# Recognising a charged helical surface on RNA-free ribonuclease P

A surface crowded with arginines and carboxylates poses a difficult problem: opposite charges lie side by side, and any that a binder covers needs a partner to replace the water it loses. This largely helical site on RNA-free ribonuclease P from Hyperthermus butylicus is such a surface, and the binder is an antibody Fv.

Target sequence: MAEARLQRLLRVYVLDTSALTDTRLRSLLGSGSLDEAVRRFAELIASVRIAYGVEVYMPPTVYEEARRFLLSNGVTVQSFEALAAWITIKPPTRHEIRIPASIVRDYVEEVRARLARGLRVAEEHVRRAFEAGGLYAAETASREARREKLGAIIRGLRERYREATRHGMLDSVEDLDAVLLALEVRGVLVSNDEGVRRFAEALGVISIDPPKFISVLQGLLRHSKTGGVAREEAHSTS

Starting Fv: VH: EVQLLESGGGLVQPGGSLRLSCAASGFTFAQYAMSWVRQAPGKGLEWVSAISGEGGFFYYADSVKGRFTISRDNSKNTLYLQMNSLRAEDTAVYYCARHSEGVRDYYFDYWGQGTLVTVSS VL: NFMLTQPHSVSESPGKTVTISCTRSSKDIASNEVQWYQQRPGSSPTTVIYEDNQRPSGVPDRFSGSIDSSSNSASLTISGLKTEDEADYYCQSYDYSDLWVFGGGTKLTVL

Structure prediction before any mutation:
Amino acid sequence: MAEARLQRLLRVYVLDTSALTDTRLRSLLGSGSLDEAVRRFAELIASVRIAYGVEVYMPPTVYEEARRFLLSNGVTVQSFEALAAWITIKPPTRHEIRIPASIVRDYVEEVRARLARGLRVAEEHVRRAFEAGGLYAAETASREARREKLGAIIRGLRERYREATRHGMLDSVEDLDAVLLALEVRGVLVSNDEGVRRFAEALGVISIDPPKFISVLQGLLRHSKTGGVAREEAHSTS
Amino acid sequence: EVQLLESGGGLVQPGGSLRLSCAASGFTFAQYAMSWVRQAPGKGLEWVSAISGEGGFFYYADSVKGRFTISRDNSKNTLYLQMNSLRAEDTAVYYCARHSEGVRDYYFDYWGQGTLVTVSS
Amino acid sequence: NFMLTQPHSVSESPGKTVTISCTRSSKDIASNEVQWYQQRPGSSPTTVIYEDNQRPSGVPDRFSGSIDSSSNSASLTISGLKTEDEADYYCQSYDYSDLWVFGGGTKLTVL
């Protein structure tokens, strides 16, 4: 029972968007371009699928998000389609998936705390703008200098607001779909997003980051090339 | 009337294990996130781990990740810290700390007395 | 990861005013709230300032907190020093990647 479950966990993976947009993808796959990295990723997934039956899933929402990102960043349609050919695109069965009420309650309290922090960030930046306006009113600063200062304060507000409210939190339906699909198929979630991984782990879903995922797949192929009997080893992440 | 009472500290050899408990009273335990914070002898405070009010989310400092497990039993009003693979640098007084209520849960408003863990060969 | 740097010790006479600094190594100090905890010898910490400048019920108004973005620091100011204020003081802030981070602590001596 435990052995069979462990082997299934090593055989089934679900990707979120971060698994395909991780800036380390090029170097991890020894590639000079993102397009080449995507092709090598496709070859890697295909090889482990053929050799070991490793399945890689992606929700349609994540697929569309990843497609837009990769095509916008120099990946050819041909290279993307070569990758997609080896990934199973499947929506989670949302109406049949149950989440413990305690997890939902804790999530709601976290959202409330982050919204309150975001408000305090906004109040601080309003104070900065008021003080800067007073300084420029007492001096003969140009209209251009005043606009530039205001622009800097607004950019700072946007950055700090995002950090206070969204960083490290599950905050999109695409990310939720990846977690739900991983729960449904009993697969390992591949993500570099701490909030997505934390939510998955609260539901009992094992998660790993993209570098570890690529390392696991490459390790499987090295074993295949030596002609040895395949041994599946459990890898866990926190 | 808020009270937090830690127990389970003691002397343990490197590589050993220990389980800390924190008995809570005087408040609705399940409504509050809780943390463990430690203090090595003669040193400052170091946050160790946190858990949400219903136990759905949990957090660890990098120095203890993979070795320590935080949990809670809301029916017993008790917070736990399971410490495995203990190292000399884990030697400290371990405090149970309650996070502030509601949307202000990023600071610790009540602290226990602490329990001493000594990791020594 | 970020650090919060405090002076190791400060001292001042009864009745005077002392300021303890807390400098953040990266990111804007104002992006996350700063708390201050007091720890008397042999005792557990207690909160004296939360949310940069708020006092819990029961904390005297001679304790105040402030933020200075130009030096990227927070400050705890204690006016009208009393001998009972002799303690270690820790600042603390939150960052999602490092979660809860304490400063190294400042020993306040009242002579």

All structures and effects on binding here are a prediction model's estimates, presumably reasonable but never measured. Binder residues are labelled VH or VL, and numbering is sequential along each chain. Each round is compared with the parent sequence, the best design up to that point.

## Round 1: VH S52H

S52H replaces VH Ser52 in CDR-H2, which hydrogen-bonds to target Asp106. The mutation is predicted to be neutral. Histidine rests against Asp106 without that bond, while the backbone of VH Phe57 gains one, perhaps in compensation. The parent sequence stays.

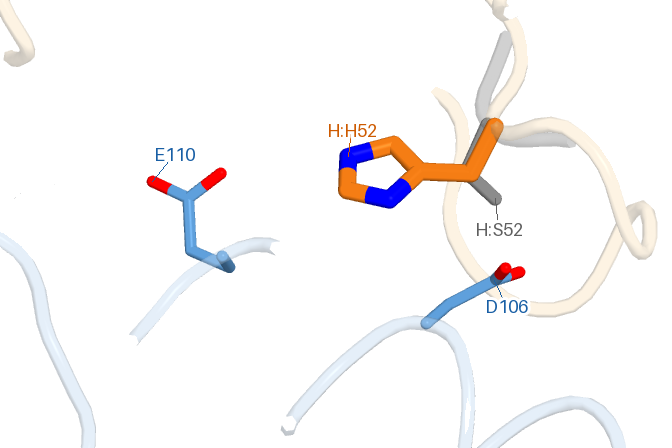
VH S52H beside target Asp106 and Glu110, with the old side chain gray, the new one orange and target residues blue. Each close-up shows one of several predicted models, with close polar atoms joined by dashes; the text counts only contacts that most of the models share.

## Round 2: VH S52H and F57N

S52H is now paired with F57N. VH Phe57 lies against target Ile103, Asp106, Tyr107, Phe199 and Ala202. Predicted affinity decreases sharply, and no reliable pose emerges. Since S52H alone is tolerated, the likely cause is the exchange of an aromatic ring for a small amide on a mostly nonpolar patch.

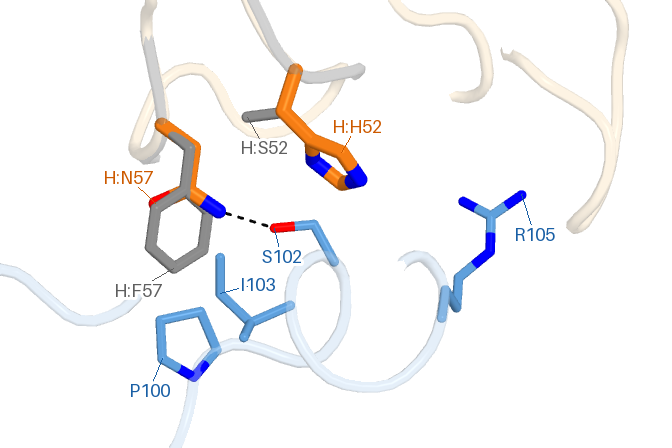
VH F57N and S52H near target Ser102, Ile103 and Arg105, with the old binder laid onto the new pose.

## Round 3: VH E54H and V103W

VH Glu54 forms a salt bridge with target Arg105, and VH Val103 in CDR-H3 touches target Arg112, Ala113 and Ala116. With E54H and V103W, the Fv is a far poorer predicted binder. Its placement is too uncertain for contacts to explain why, although a lost charge pair and crowding by tryptophan are both plausible.

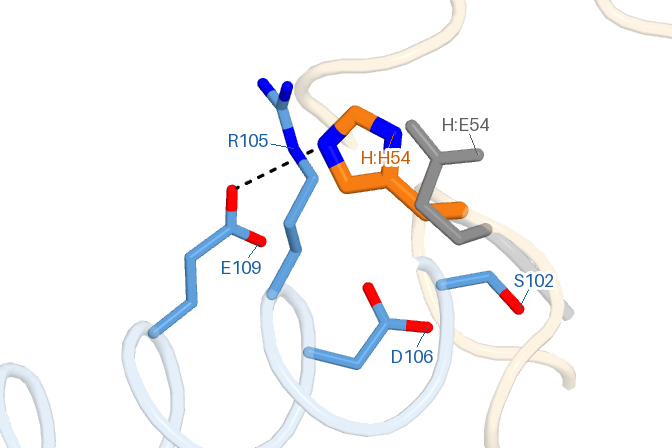
VH E54H with target Ser102, Arg105, Asp106 and Glu109.

## Round 4: VH A30S and S52K

A30S alters a CDR-H1 residue that grazes target Arg105, and S52K removes the hydroxyl bonded to target Asp106. Predicted binding is stronger, and both mutations enter the parent sequence. VH Ser30 makes no lasting contact, whereas VH Lys52 lies along Asp106 and forms a salt bridge with target Glu110. That added reach probably matters, though neither mutation is tested alone.

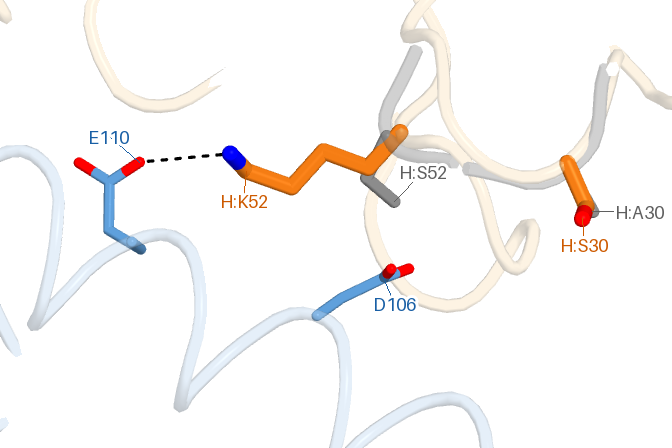
VH S52K and A30S with target Asp106 and Glu110.

## Round 5: VH F58M and VL S31W

These mutations replace VH Phe58, which touches target Ala202, and VL Ser31 in CDR-L1, which brushes target Arg160. Predicted affinity is essentially unchanged, and neither is kept. The tryptophan spreads over target Glu159, Arg160 and Glu163, while the methionine scarcely reaches the target. The gain and loss may cancel, or both may be unimportant.

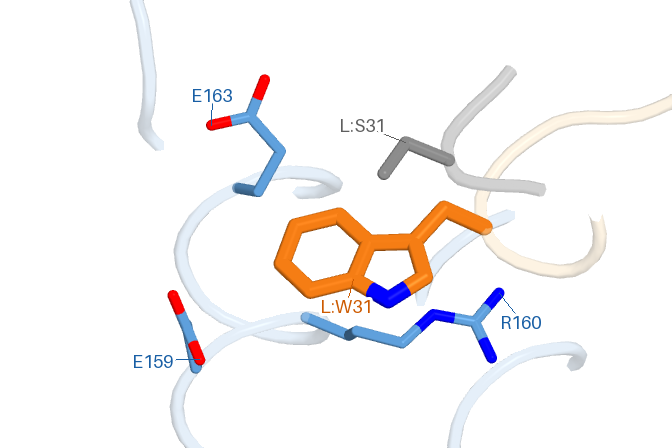
VL S31W with target Glu159, Arg160 and Glu163.

## Round 6: VH R104Q and VL Y96S

VH Arg104 only skims target Arg120, while VL Tyr96 in CDR-L3 contacts target His167 and Gly168. Together, R104Q and Y96S are predicted to be neutral and are not retained. The glutamine has no stable partner, but the serine hydrogen-bonds to target Glu163 and His167, which may make up for the missing ring.

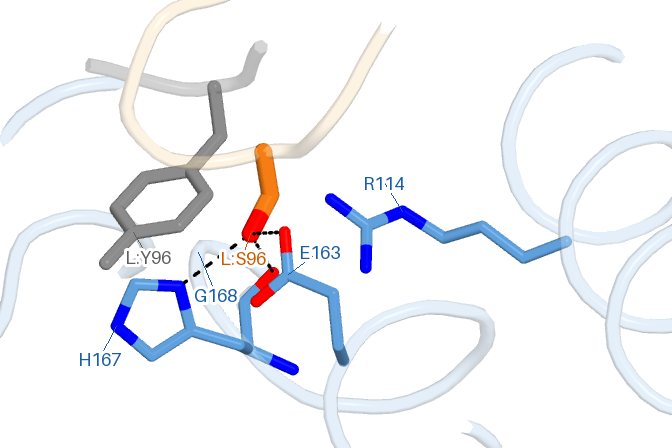
VL Y96S with target Arg114, Glu163, His167 and Gly168.

## Round 7: VH G56L and F58M

G56L adds a side chain to VH Gly56, whose backbone bonds to target Asp106, and F58M again removes the ring beside target Ala202. Predicted binding is much weaker. Leucine reaches target Ile103 and Ala202, but VH positions 54 and 56 lose their backbone bonds to Asp106. Because F58M is tolerated in round 5, suspicion falls on leucine, which may distort the CDR-H2 turn.

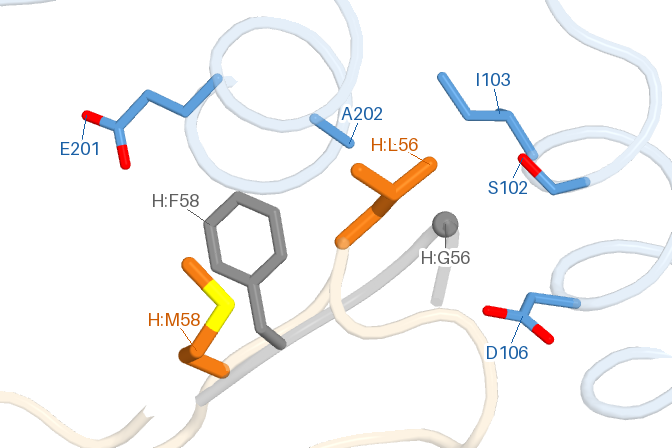
VH G56L and F58M with target Ile103, Asp106 and Ala202.

## Round 8: VH Q31D, VH F58K and VL E33Y

Of the residues replaced, VH Gln31 has no steady partner, VH Phe58 touches target Ala202, and VL Glu33 pairs with target Arg117 and Arg120. The combination is predicted to be beneficial and becomes the parent sequence.

VL Tyr33 gives up both salt bridges but lies against Arg120, while the new VH side chains make little or no contact. Elsewhere, VH Tyr59 bonds to target Glu110 and VH Lys65 pairs with target Glu194. The benefit may therefore be indirect, and it cannot be assigned to one mutation.

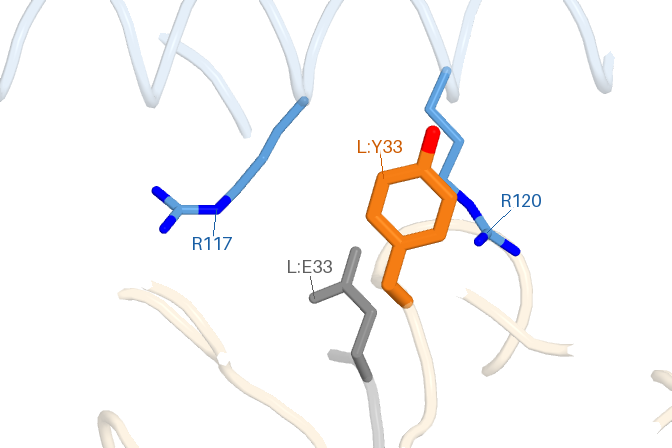
VL E33Y with target Arg117 and Arg120.

## Round 9: VH G56I and VL D28E

G56I replaces the glycine bonded to target Asp106, and D28E lengthens VL Asp28, which bridges target Arg128 and Arg160. Predicted affinity decreases. Isoleucine keeps the backbone bond and touches target Ser102, Ile103 and Ala202, but neighbouring VH Gly55 loses its bond to Asp106. The glutamate pairs only with Arg128. Either a strained turn or the lost salt bridge could be responsible.

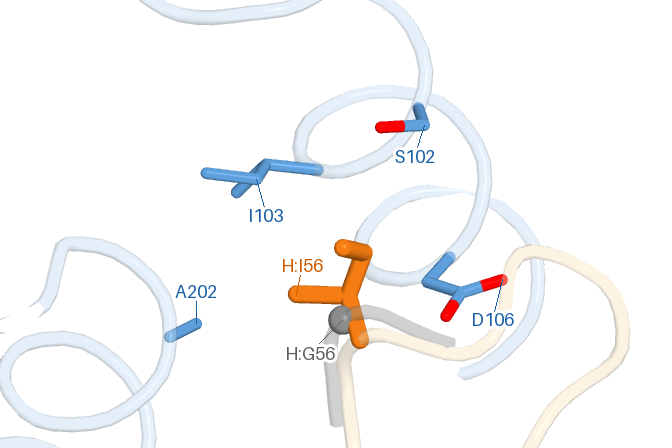
VH G56I with target Ser102, Ile103, Asp106 and Ala202.

## Round 10: VH D31Q, VH K52G and VL Y33E

Two reversions affect VH Asp31, which lacks a steady contact, and VL Tyr33, which rests on target Arg120. K52G removes the side chain spanning target Asp106 and Glu110. The set is predicted to be strongly deleterious.

The restored glutamine stays free, and the glutamate touches Arg120 without regaining its salt bridges. Glycine cannot reach Glu110, and VH Glu54 loses its bonds to target Arg105 and Asp106. Loosening of CDR-H2 seems likely, though the reversions may contribute.

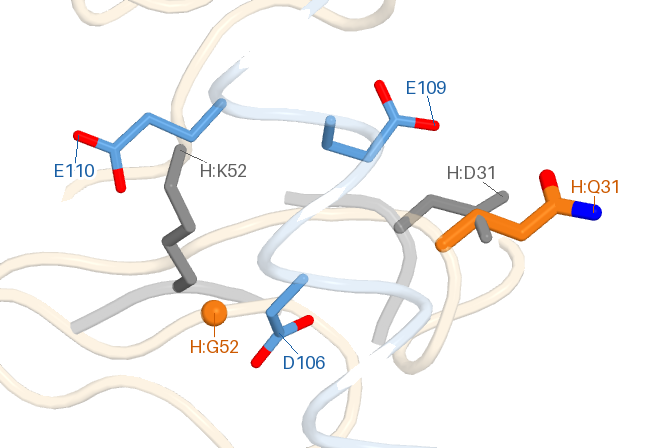
VH K52G and D31Q with target Asp106, Glu109 and Glu110.

## Round 11: VH E54S and VL S31D

E54S removes the carboxylate paired with target Arg105, while S31D changes a serine in glancing contact with target Arg120, Val121 and Arg160. The result is a better predicted binder, and both mutations are carried forward.

VH Ser54 bonds to target Asp106 through side chain and backbone, although VH residues 55 to 57 lose their backbone bonds to it. VL Asp31 touches Val121 and forms a salt bridge with Arg160. Either new polar pairing could account for the gain.

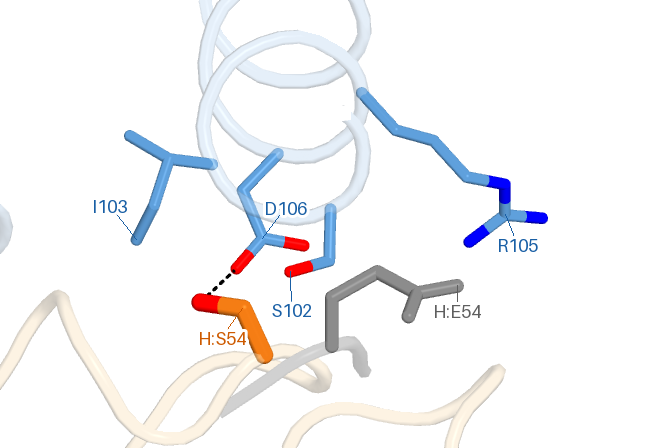
VH E54S with target Ser102, Ile103, Arg105 and Asp106.

## Round 12: VH S54R, VL N32W and VL Y96D

Before these mutations, VH Ser54 bonds to target Asp106, VL Asn32 bonds to target Arg117, and VL Tyr96 lies on target Arg114, Arg117 and Ala164. Predicted binding is weaker afterwards.

The new arginine sits near target Arg105, and the tryptophan trades the Arg117 bond for contact with target Arg160 and Glu163. The aspartate pairs with Arg114 and Arg117 but also approaches target Glu110. Repulsion between like charges may outweigh the added salt bridges.

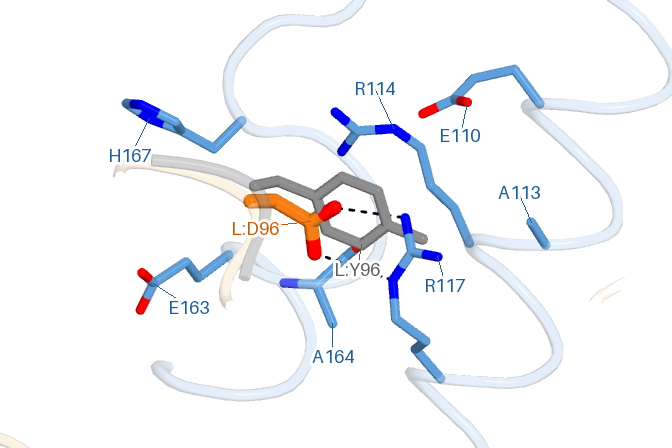
VL Y96D with target Glu110, Arg114, Arg117 and Ala164.

## Round 13: VL Y33W and D52Y

Y33W and D52Y alter two partners of target Arg120, the ring of VL Tyr33 and the carboxylate of VL Asp52. Predicted affinity holds about level, so the parent sequence stays. Tryptophan preserves the ring contact, while the new tyrosine finds no stable partner. The salt bridge appears dispensable, at least in this combination.

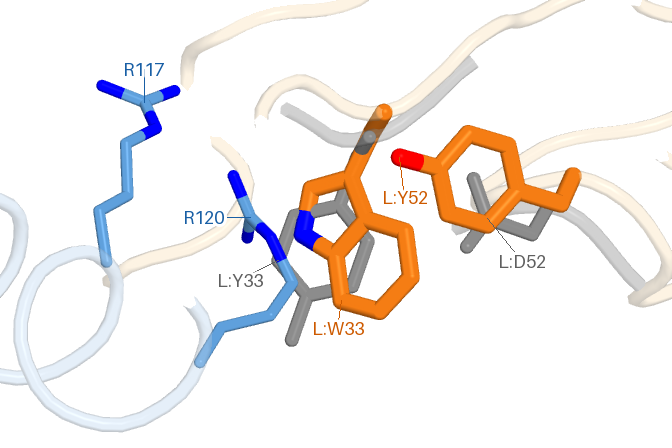
VL Y33W and D52Y with target Arg117 and Arg120.

## Round 14: VH F57G and VL Y96S

F57G removes the ring covering target Ile103, Asp106, Arg198, Phe199 and Ala202, and Y96S removes the one on target Arg114, Arg117 and Ala164. Predicted affinity decreases steeply. Glycine only grazes Arg198 and Ala202, while serine turns to target Glu163 and His167. Given that Y96S is tolerated in round 6, the vacated nonpolar patch is the likelier cause.

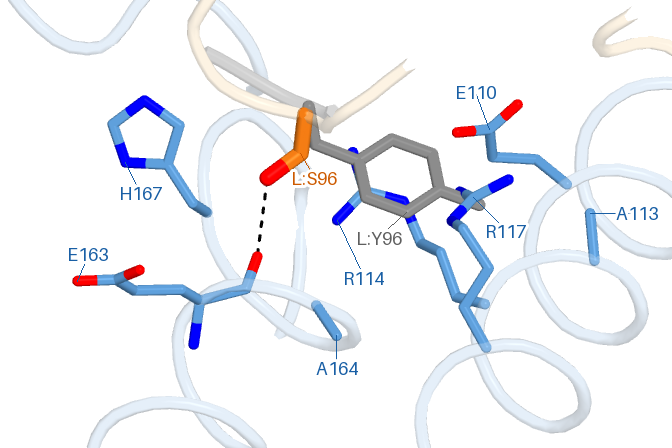
VL Y96S with target Arg114, Arg117, Glu163 and His167.

## The resulting design

The round 11 variant is the best overall and a far better predicted binder than the starting Fv. It carries VH A30S, Q31D, S52K, E54S and F58K, with VL S31D and E33Y.

Final Fv: VH: EVQLLESGGGLVQPGGSLRLSCAASGFTFSDYAMSWVRQAPGKGLEWVSAIKGSGGFKYYADSVKGRFTISRDNSKNTLYLQMNSLRAEDTAVYYCARHSEGVRDYYFDYWGQGTLVTVSS VL: NFMLTQPHSVSESPGKTVTISCTRSSKDIADNYVQWYQQRPGSSPTTVIYEDNQRPSGVPDRFSGSIDSSSNSASLTISGLKTEDEADYYCQSYDYSDLWVFGGGTKLTVL

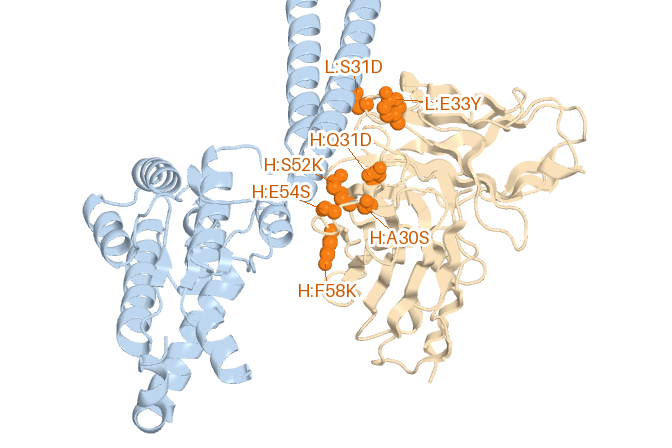
The whole complex, with the target pale blue, the binder pale orange and side chains that differ from the start as orange spheres.

## What this target wants from a binder

The predictions favor an interface anchored by CDR-H2. VH position 57 calls for an aromatic ring over target Ile103, Phe199 and Ala202, and VH position 52 for a lysine that reaches target Glu110. A small hydrogen-bond donor at VH position 54 suits target Asp106, with glycine retained at VH position 56.

On the VL side, the favored design offers aspartates at positions 28 and 31 to target Arg128 and Arg160, and an aromatic ring at position 33 to target Arg120. These preferences are inferred largely from combined mutations.

The predictions argue against shrinking VH Phe57, stripping the side chain from VH position 52, adding bulk at VH Gly56, or introducing charges beside like charges on the target. Extra contact alone does not reliably strengthen predicted binding, so each side chain should suit both the shape of its loop and the charges around it.